The target is UPF0201 protein IPdc08_01048, from Archaea.

Target sequence: MKISLKAVIYPTENSEKVSKAVKNIFPDLKLEVEKRKGYSVIKGKAKEIKALEKLYKMLRKEKILDTARNALMRTKQEDKVFFTINKQAAYVGRLNFSVESTLGAIEVEIEDGNIDVFIDWLAPETFEGKEI

Starting binder sequence: SLRERLRELKRQAREVINDYVFLDDDDDDDKKERIREKIEEIIEEMEEIEDELNERERKIIENAKQFLKELQ

Backbone model:
């Protein structure tokens, strides 16, 4: 499994706040900040599903499994999924998959040889509000 | 039924993935070994029904077995 995370830090944004937004969802991910011309980029990588523990718990606590599954299924390729998390929501400890800000999103890519098993683990189908 | 057994094995696979993900570094070695044993039991049960499944269902089981093997 390969987990890749990217978030752009625009000149009008606070680097520490964007870092906190990412850490609120991925607390165990090691983050690196790369400077570019006119902006910065936060990057994170992991190889272990354990890095997704907080995300897993938040999806269930906030009861957004169906929304998350739809987001994953829309982007599914043979061995990859891609999703975006709203930075402002993440900063206040909320999970939101919409990209409605001109300041971009937290971009996450998951690569695994058994991607359907991963999707079913993270965001299973539900029936009458229960995981099936 | 076979369909019910497949559904239950998929559910058990998700549960053991959780058991692995929620392991603390401070958890004792006995707990870690019980999780490995549970993974092996689930894989073995998947192999028991594999020949009775259709092609699509067999692919699902193969992917689940491989995912579980890679956790370890």
């Amino acid at each position: 499994m390969k987990i890749s995370l990217k978030a752009v830090i625009y000149p009008t944004e606070n680097s520490e706040k964007v870092s906190k937004a990412v850490k609120n969802i991925f607390p165990d991910l090691k983050l690196e900040v790369e400077k570019r011309k006119g902006y910065s980029v936060i990057k994170g990588k992991a190889k272990e599903i354990k890095a997704l523990e907080k995300l897993y718990k938040m999806l269930r606590k906030e009861k957004i499994l169906d929304t998350a599954r739809n987001a994953l299924m829309r982007t599914k390729q043979e061995d990859k999924v891609f999703f975006t998390i709203n930075k402002q929501a993440a900063y206040v400890g909320r999970l939101n998959f919409s990209v409605e800000s001109t300041l971009g999103a937290i971009e996450v890519e998951i690569e695994d040889g058994n991607i359907d098993v991963f999707i079913d683990w993270l965001a299973p189908e539900t029936f009458e509000g229960k995981e099936i | 039924s076979l369909r019910e057994r497949l559904r239950e094995l998929k559910r058990q696979a998700r549960e053991v993935i959780n058991d692995y993900v929620f392991l603390d570094d401070d958890d004792d070695d006995d707990k870690k070994e019980r999780i490995r044993e549970k993974i092996e039991e689930i894989i073995e049960e998947m192999e028991e029904i594999e020949d009775e499944l259709n092609e699509r269902e067999r692919k699902i089981i193969e992917n689940a077995k491989q995912f579980l093997k890679e956790l370890q």

All structures and effects on binding described here are computed predictions, not measurements.

The first candidate swaps binder Tyr20 to Arg and Leu71 to Phe, and predicted binding falls far below that of the starting design, which stays the reference. Tyr20, in helix 1, rests against target Ile49 and Lys50, while Leu71, in helix 3, only grazes Ile49. The candidate has no reliable modelled pose, and neither swap can be blamed individually.

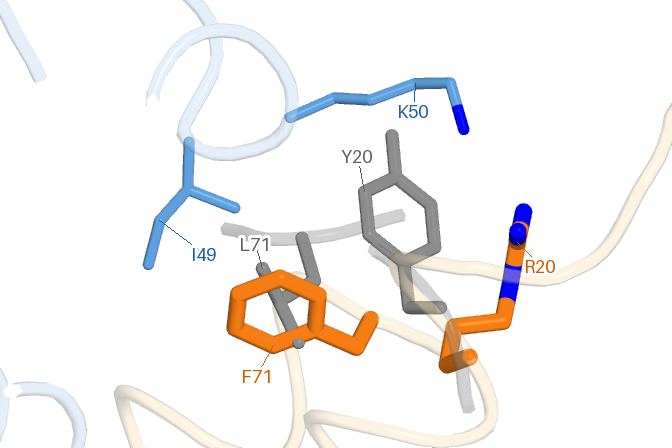
Tyr20 to Arg and Leu71 to Phe beside target Ile49 and Lys50, with old side chains in gray, new ones in orange and target residues in blue. Each close-up shows one of several predicted models, with close polar atoms joined by dashes; a bond that most other predictions lack is treated as absent in the text.

Swapping Arg14 to Tyr in binder helix 1 is predicted to diminish binding sharply. The arginine lies against target Trp121 and hydrogen bonds to the backbone of Ile132. The candidate cannot be placed with confidence, perhaps because a rigid ring cannot reproduce both contacts.

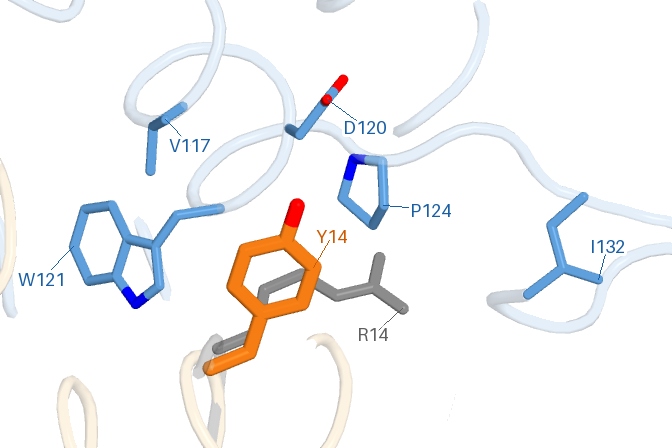
Arg14 to Tyr near target Asp120, Trp121 and Ile132.

With binder Leu71 to His, predicted binding is greatly reduced. No dependable pose emerges, and the leucine's faint contact with target Ile49 does not explain so large a loss.

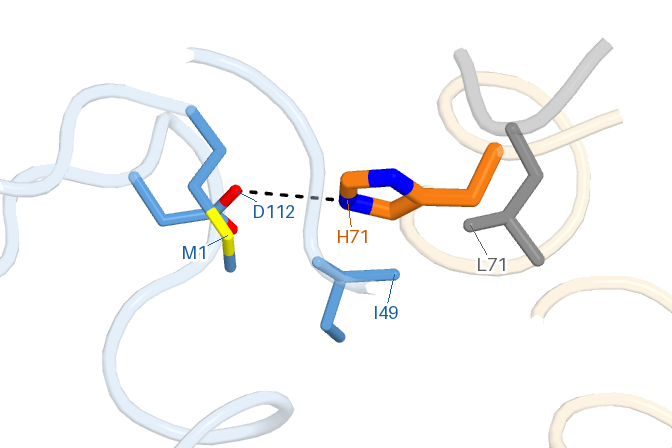
Leu71 to His near target Met1, Ile49 and Asp112.

Pairing binder Asn18 to Lys with Asn63 to Phe strongly reduces predicted binding. In the reference, Asn18 on helix 1 hydrogen bonds to target Tyr56 and Trp121, and Asn63 on helix 3 sits against target Asn114. Both replacements are larger, but the pose is uncertain and their effects cannot be separated here.

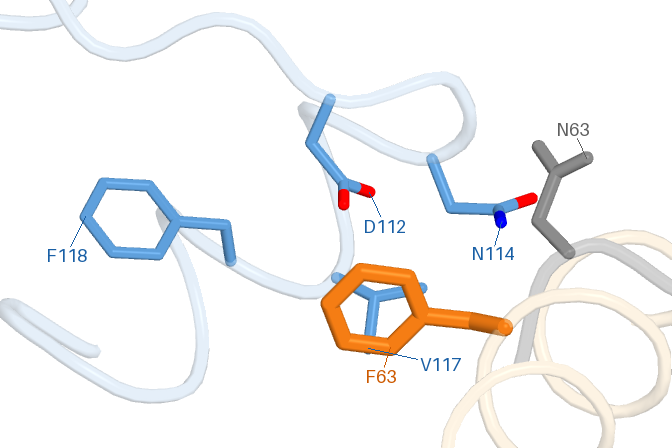
Asn63 to Phe, overlaid on the reference pose, near target Asn114, Val117 and Phe118.

Gln66 to Ser, in binder helix 3, is predicted to boost binding. Glutamine simply leans on target Asn114, whereas serine hydrogen bonds to it, so the short side chain appears to put its hydroxyl at a useful distance. This candidate becomes the reference.

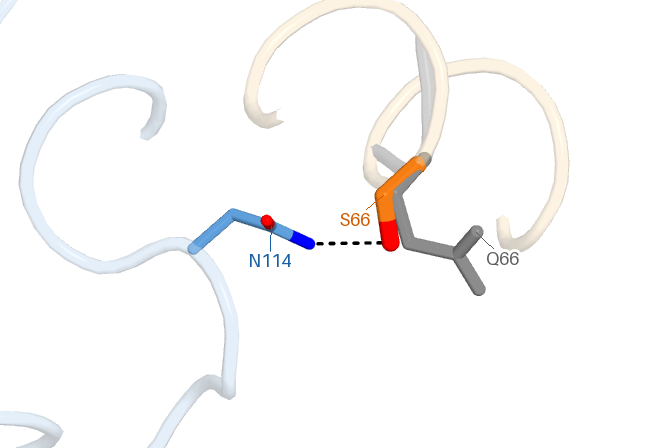
Gln66 to Ser beside target Asn114.

Changing Val21 to Glu in binder helix 1 leaves predicted binding far weaker. Valine nestles among target Ile49, Glu53 and Trp121. There is no trustworthy new pose, but glutamate would probably bring a charge into a partly hydrophobic site, next to the like charge of Glu53.

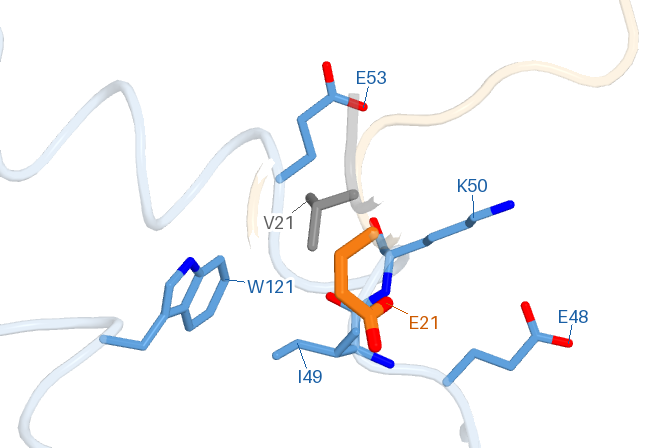
Val21 to Glu, overlaid on the reference pose, among target Ile49, Glu53 and Trp121.

Binder Asn63 to Phe, now on its own, is predicted to diminish binding severely. The pose is again unreliable, possibly because the ring is too bulky for the space by target Asn114. This swap suffices to account for the earlier paired loss, leaving the effect of Asn18 to Lys unknown.

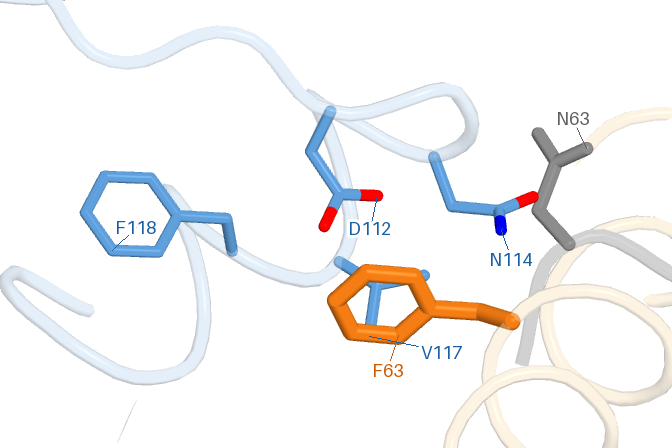
Asn63 to Phe, overlaid on the reference pose, near target Asp112, Asn114, Val117 and Phe118.

Predicted binding is improved by Asp24 to Arg, in the binder loop after helix 1. Aspartate has no steady partner, while arginine forms a salt bridge with target Glu53. That attraction seems to outweigh the nearby positive charge of target Lys57. Arg24 joins Ser66 in the reference.

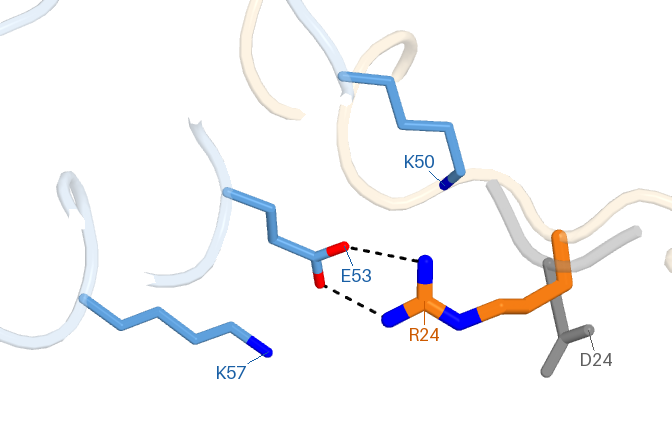
Asp24 to Arg near target Lys50, Glu53 and Lys57.

Binder Ser66 to His reduces predicted binding. Histidine keeps a hydrogen bond to target Asn114 and also presses against it, so the contacts do not explain the decline. Serine, the smallest residue tried here, stays.

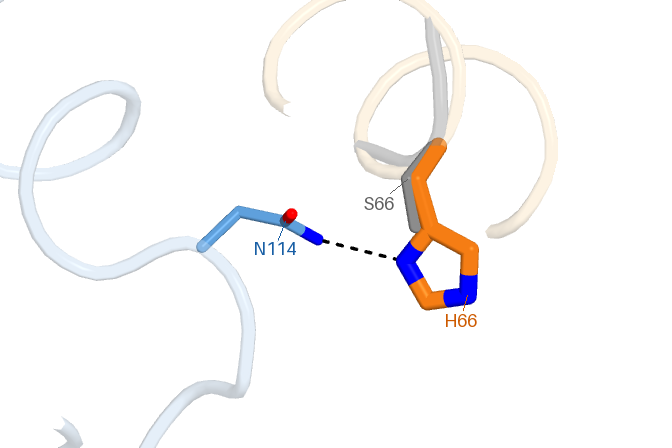
Ser66 to His beside target Asn114.

Together, binder Asn18 to Thr and Glu70 to Arg are predicted to boost binding greatly. Threonine preserves the hydrogen bonds to target Tyr56 and Trp121. On helix 3, Glu70 holds a negative charge close to target Asp112, whereas arginine makes a salt bridge with it and a hydrogen bond to target Asn114. The backbone of binder Phe67 also gains a hydrogen bond to Asn114. Turning repulsion into attraction is a plausible contributor, though neither swap is tested alone. Both enter the reference.

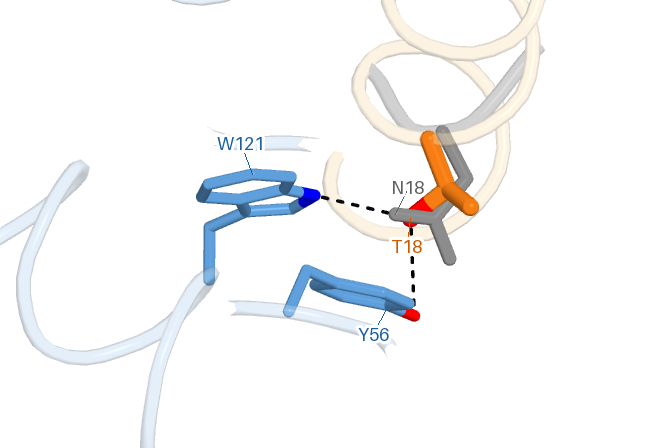
Asn18 to Thr beside target Tyr56 and Trp121.

Lys10 to Arg with Phe22 to Glu, both in binder helix 1, leaves predicted binding essentially unchanged. Position 10, previously without a steady contact, gains a salt bridge to target Asp120. Position 22 gives up its packing against target Glu53, Tyr56 and Lys57 and puts a like charge near Glu53. The effects may cancel, or both may be small. Neither swap is kept.

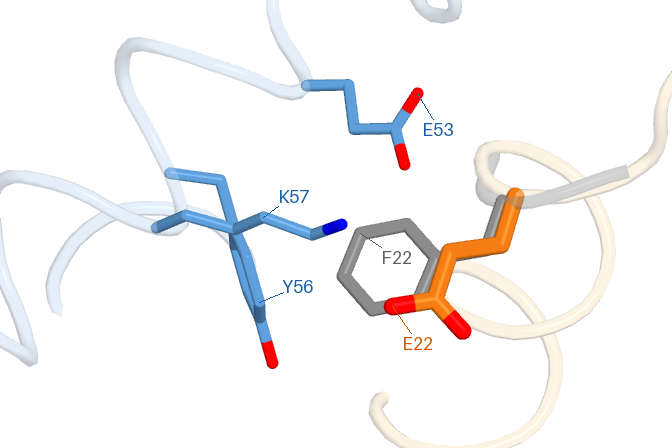
Phe22 to Glu near target Glu53, Tyr56 and Lys57.

When binder Phe22 to Glu comes with Asn63 to Ala, predicted binding stays about level. Glu22 again trades the ring's packing for proximity to target Glu53. Asn63 only brushes target Asn114 and Val117 in the current reference, while alanine settles against Asn114. Binder Val21 also picks up contact with target Lys50. The reference stands.

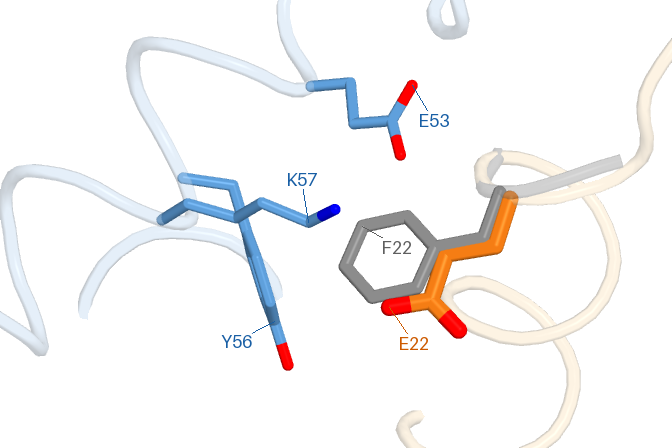
Phe22 to Glu with target Glu53, Tyr56 and Lys57.

Two swaps in the binder loop, Leu23 to Phe and Arg24 to Asn, are predicted to diminish binding steeply. Leu23 makes only slight contact with target Lys50, and neutral asparagine cannot keep the Arg24 salt bridge to target Glu53. With no reliable pose, the added bulk, the lost charge or both could be responsible.

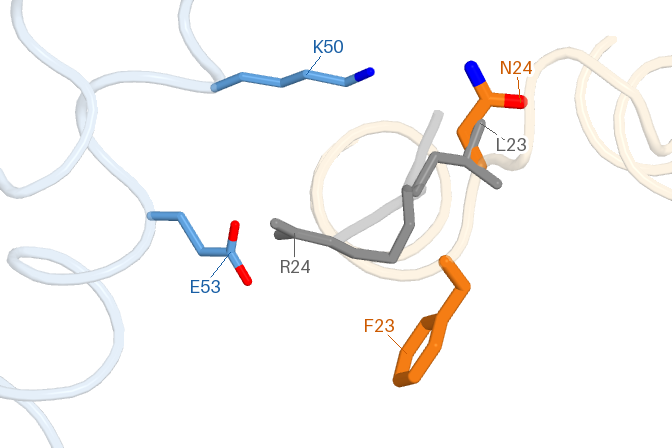
Leu23 to Phe and Arg24 to Asn near target Lys50 and Glu53.

Predicted binding is much reduced by Phe67 to Leu in binder helix 3. The ring spans target Met1, Ile49, Asp112, Asn114, Val117 and Phe118, of which leucine reaches only Asn114 and Val117. The hydrogen bonds to Asn114 from this position's backbone and from binder Arg70 disappear, as does the contact of binder Tyr20 with Ile49. Leucine is hydrophobic but apparently too small to fill the site and keep its neighbours seated.

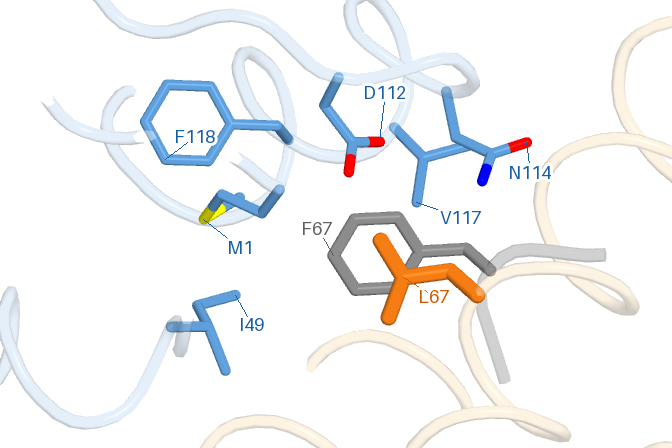
Phe67 to Leu among target Met1, Ile49, Asp112, Asn114, Val117 and Phe118.

Taken alone, binder Lys10 to Arg makes little difference to predicted binding and is not adopted. The salt bridge to target Asp120 forms again without evident benefit, perhaps because water competes for those charges. It is therefore unlikely to be masking a large cost of Phe22 to Glu in their shared candidate.

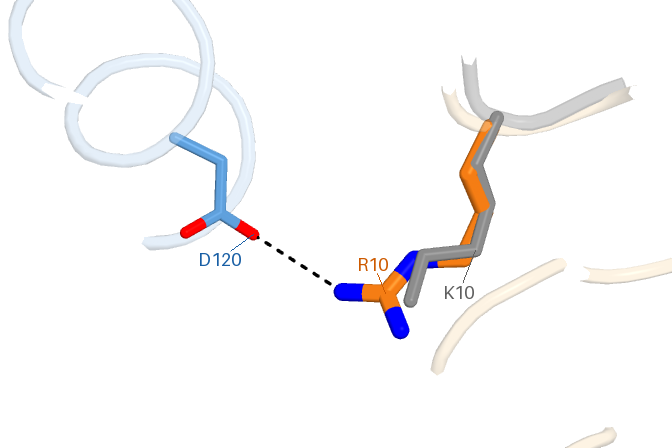
Lys10 to Arg beside target Asp120.

With binder Asn63 to Ala by itself, predicted binding is about the same, so asparagine stays. Alanine's closer fit against target Asn114 brings no clear gain. This again suggests that Phe22 to Glu costs little when paired with it.

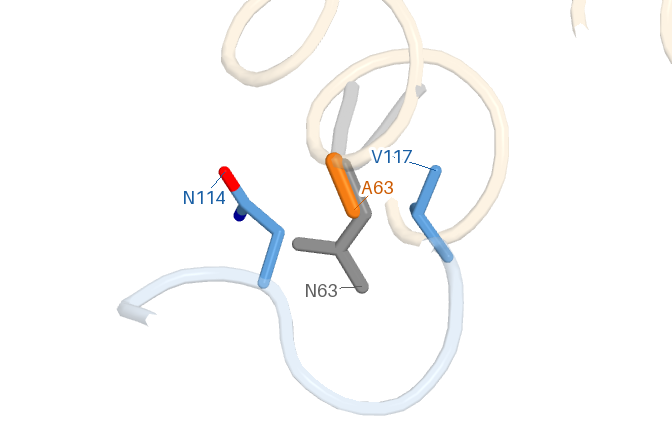
Asn63 to Ala near target Asn114 and Val117.

Lys59 to Arg, in binder helix 3, has no appreciable effect on predicted binding. Neither side chain makes lasting contact with the target, and the charge is conserved. The reference keeps lysine.

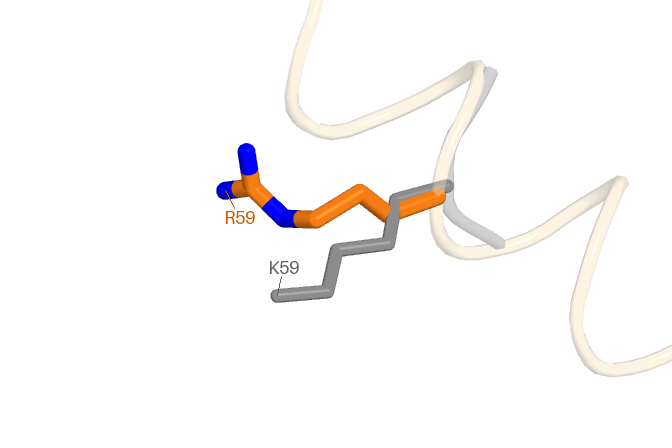
Lys59 to Arg, with no target residue close enough to be drawn.

The best design overall carries Asn18 to Thr, Asp24 to Arg, Gln66 to Ser and Glu70 to Arg. Its interface is confidently modelled, and its predicted binding is greatly improved over the start.

Final binder sequence: SLRERLRELKRQAREVITDYVFLRDDDDDDKKERIREKIEEIIEEMEEIEDELNERERKIIENAKSFLKRLQ

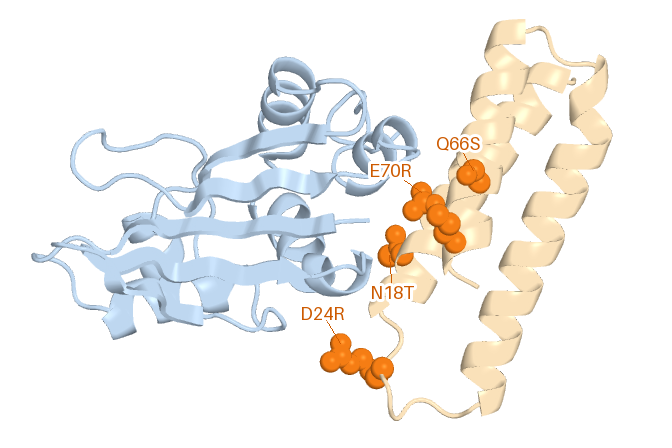
The whole final complex, with the target in pale blue, the binder in pale orange and side chains that differ from the start as orange spheres.

The predictions favor a binder that covers the target's hydrophobic residues: a large aromatic at binder position 67 against target Met1, Ile49, Val117 and Phe118, and a compact nonpolar side chain at 21 against target Ile49 and Trp121. Around these, they favor arginine at 14, reaching the backbone of target Ile132, and a small polar residue at 18 that hydrogen bonds to target Tyr56 and Trp121. Binder Ile17 and Tyr20 add packing, though neither is tested alone, while the Phe22 ring appears replaceable.

For the polar part of the site, the predictions favor arginines at binder positions 24 and 70, facing target Glu53 and Asp112 respectively, and serine at 66 to hydrogen bond with target Asn114. The evidence for Arg70 comes only together with Thr18, and an extra salt bridge to target Asp120 adds little. They disfavor a negative charge at binder position 21, a smaller side chain such as leucine at 67, tyrosine at 14, a bulky ring at 63, and histidine at 66 or 71.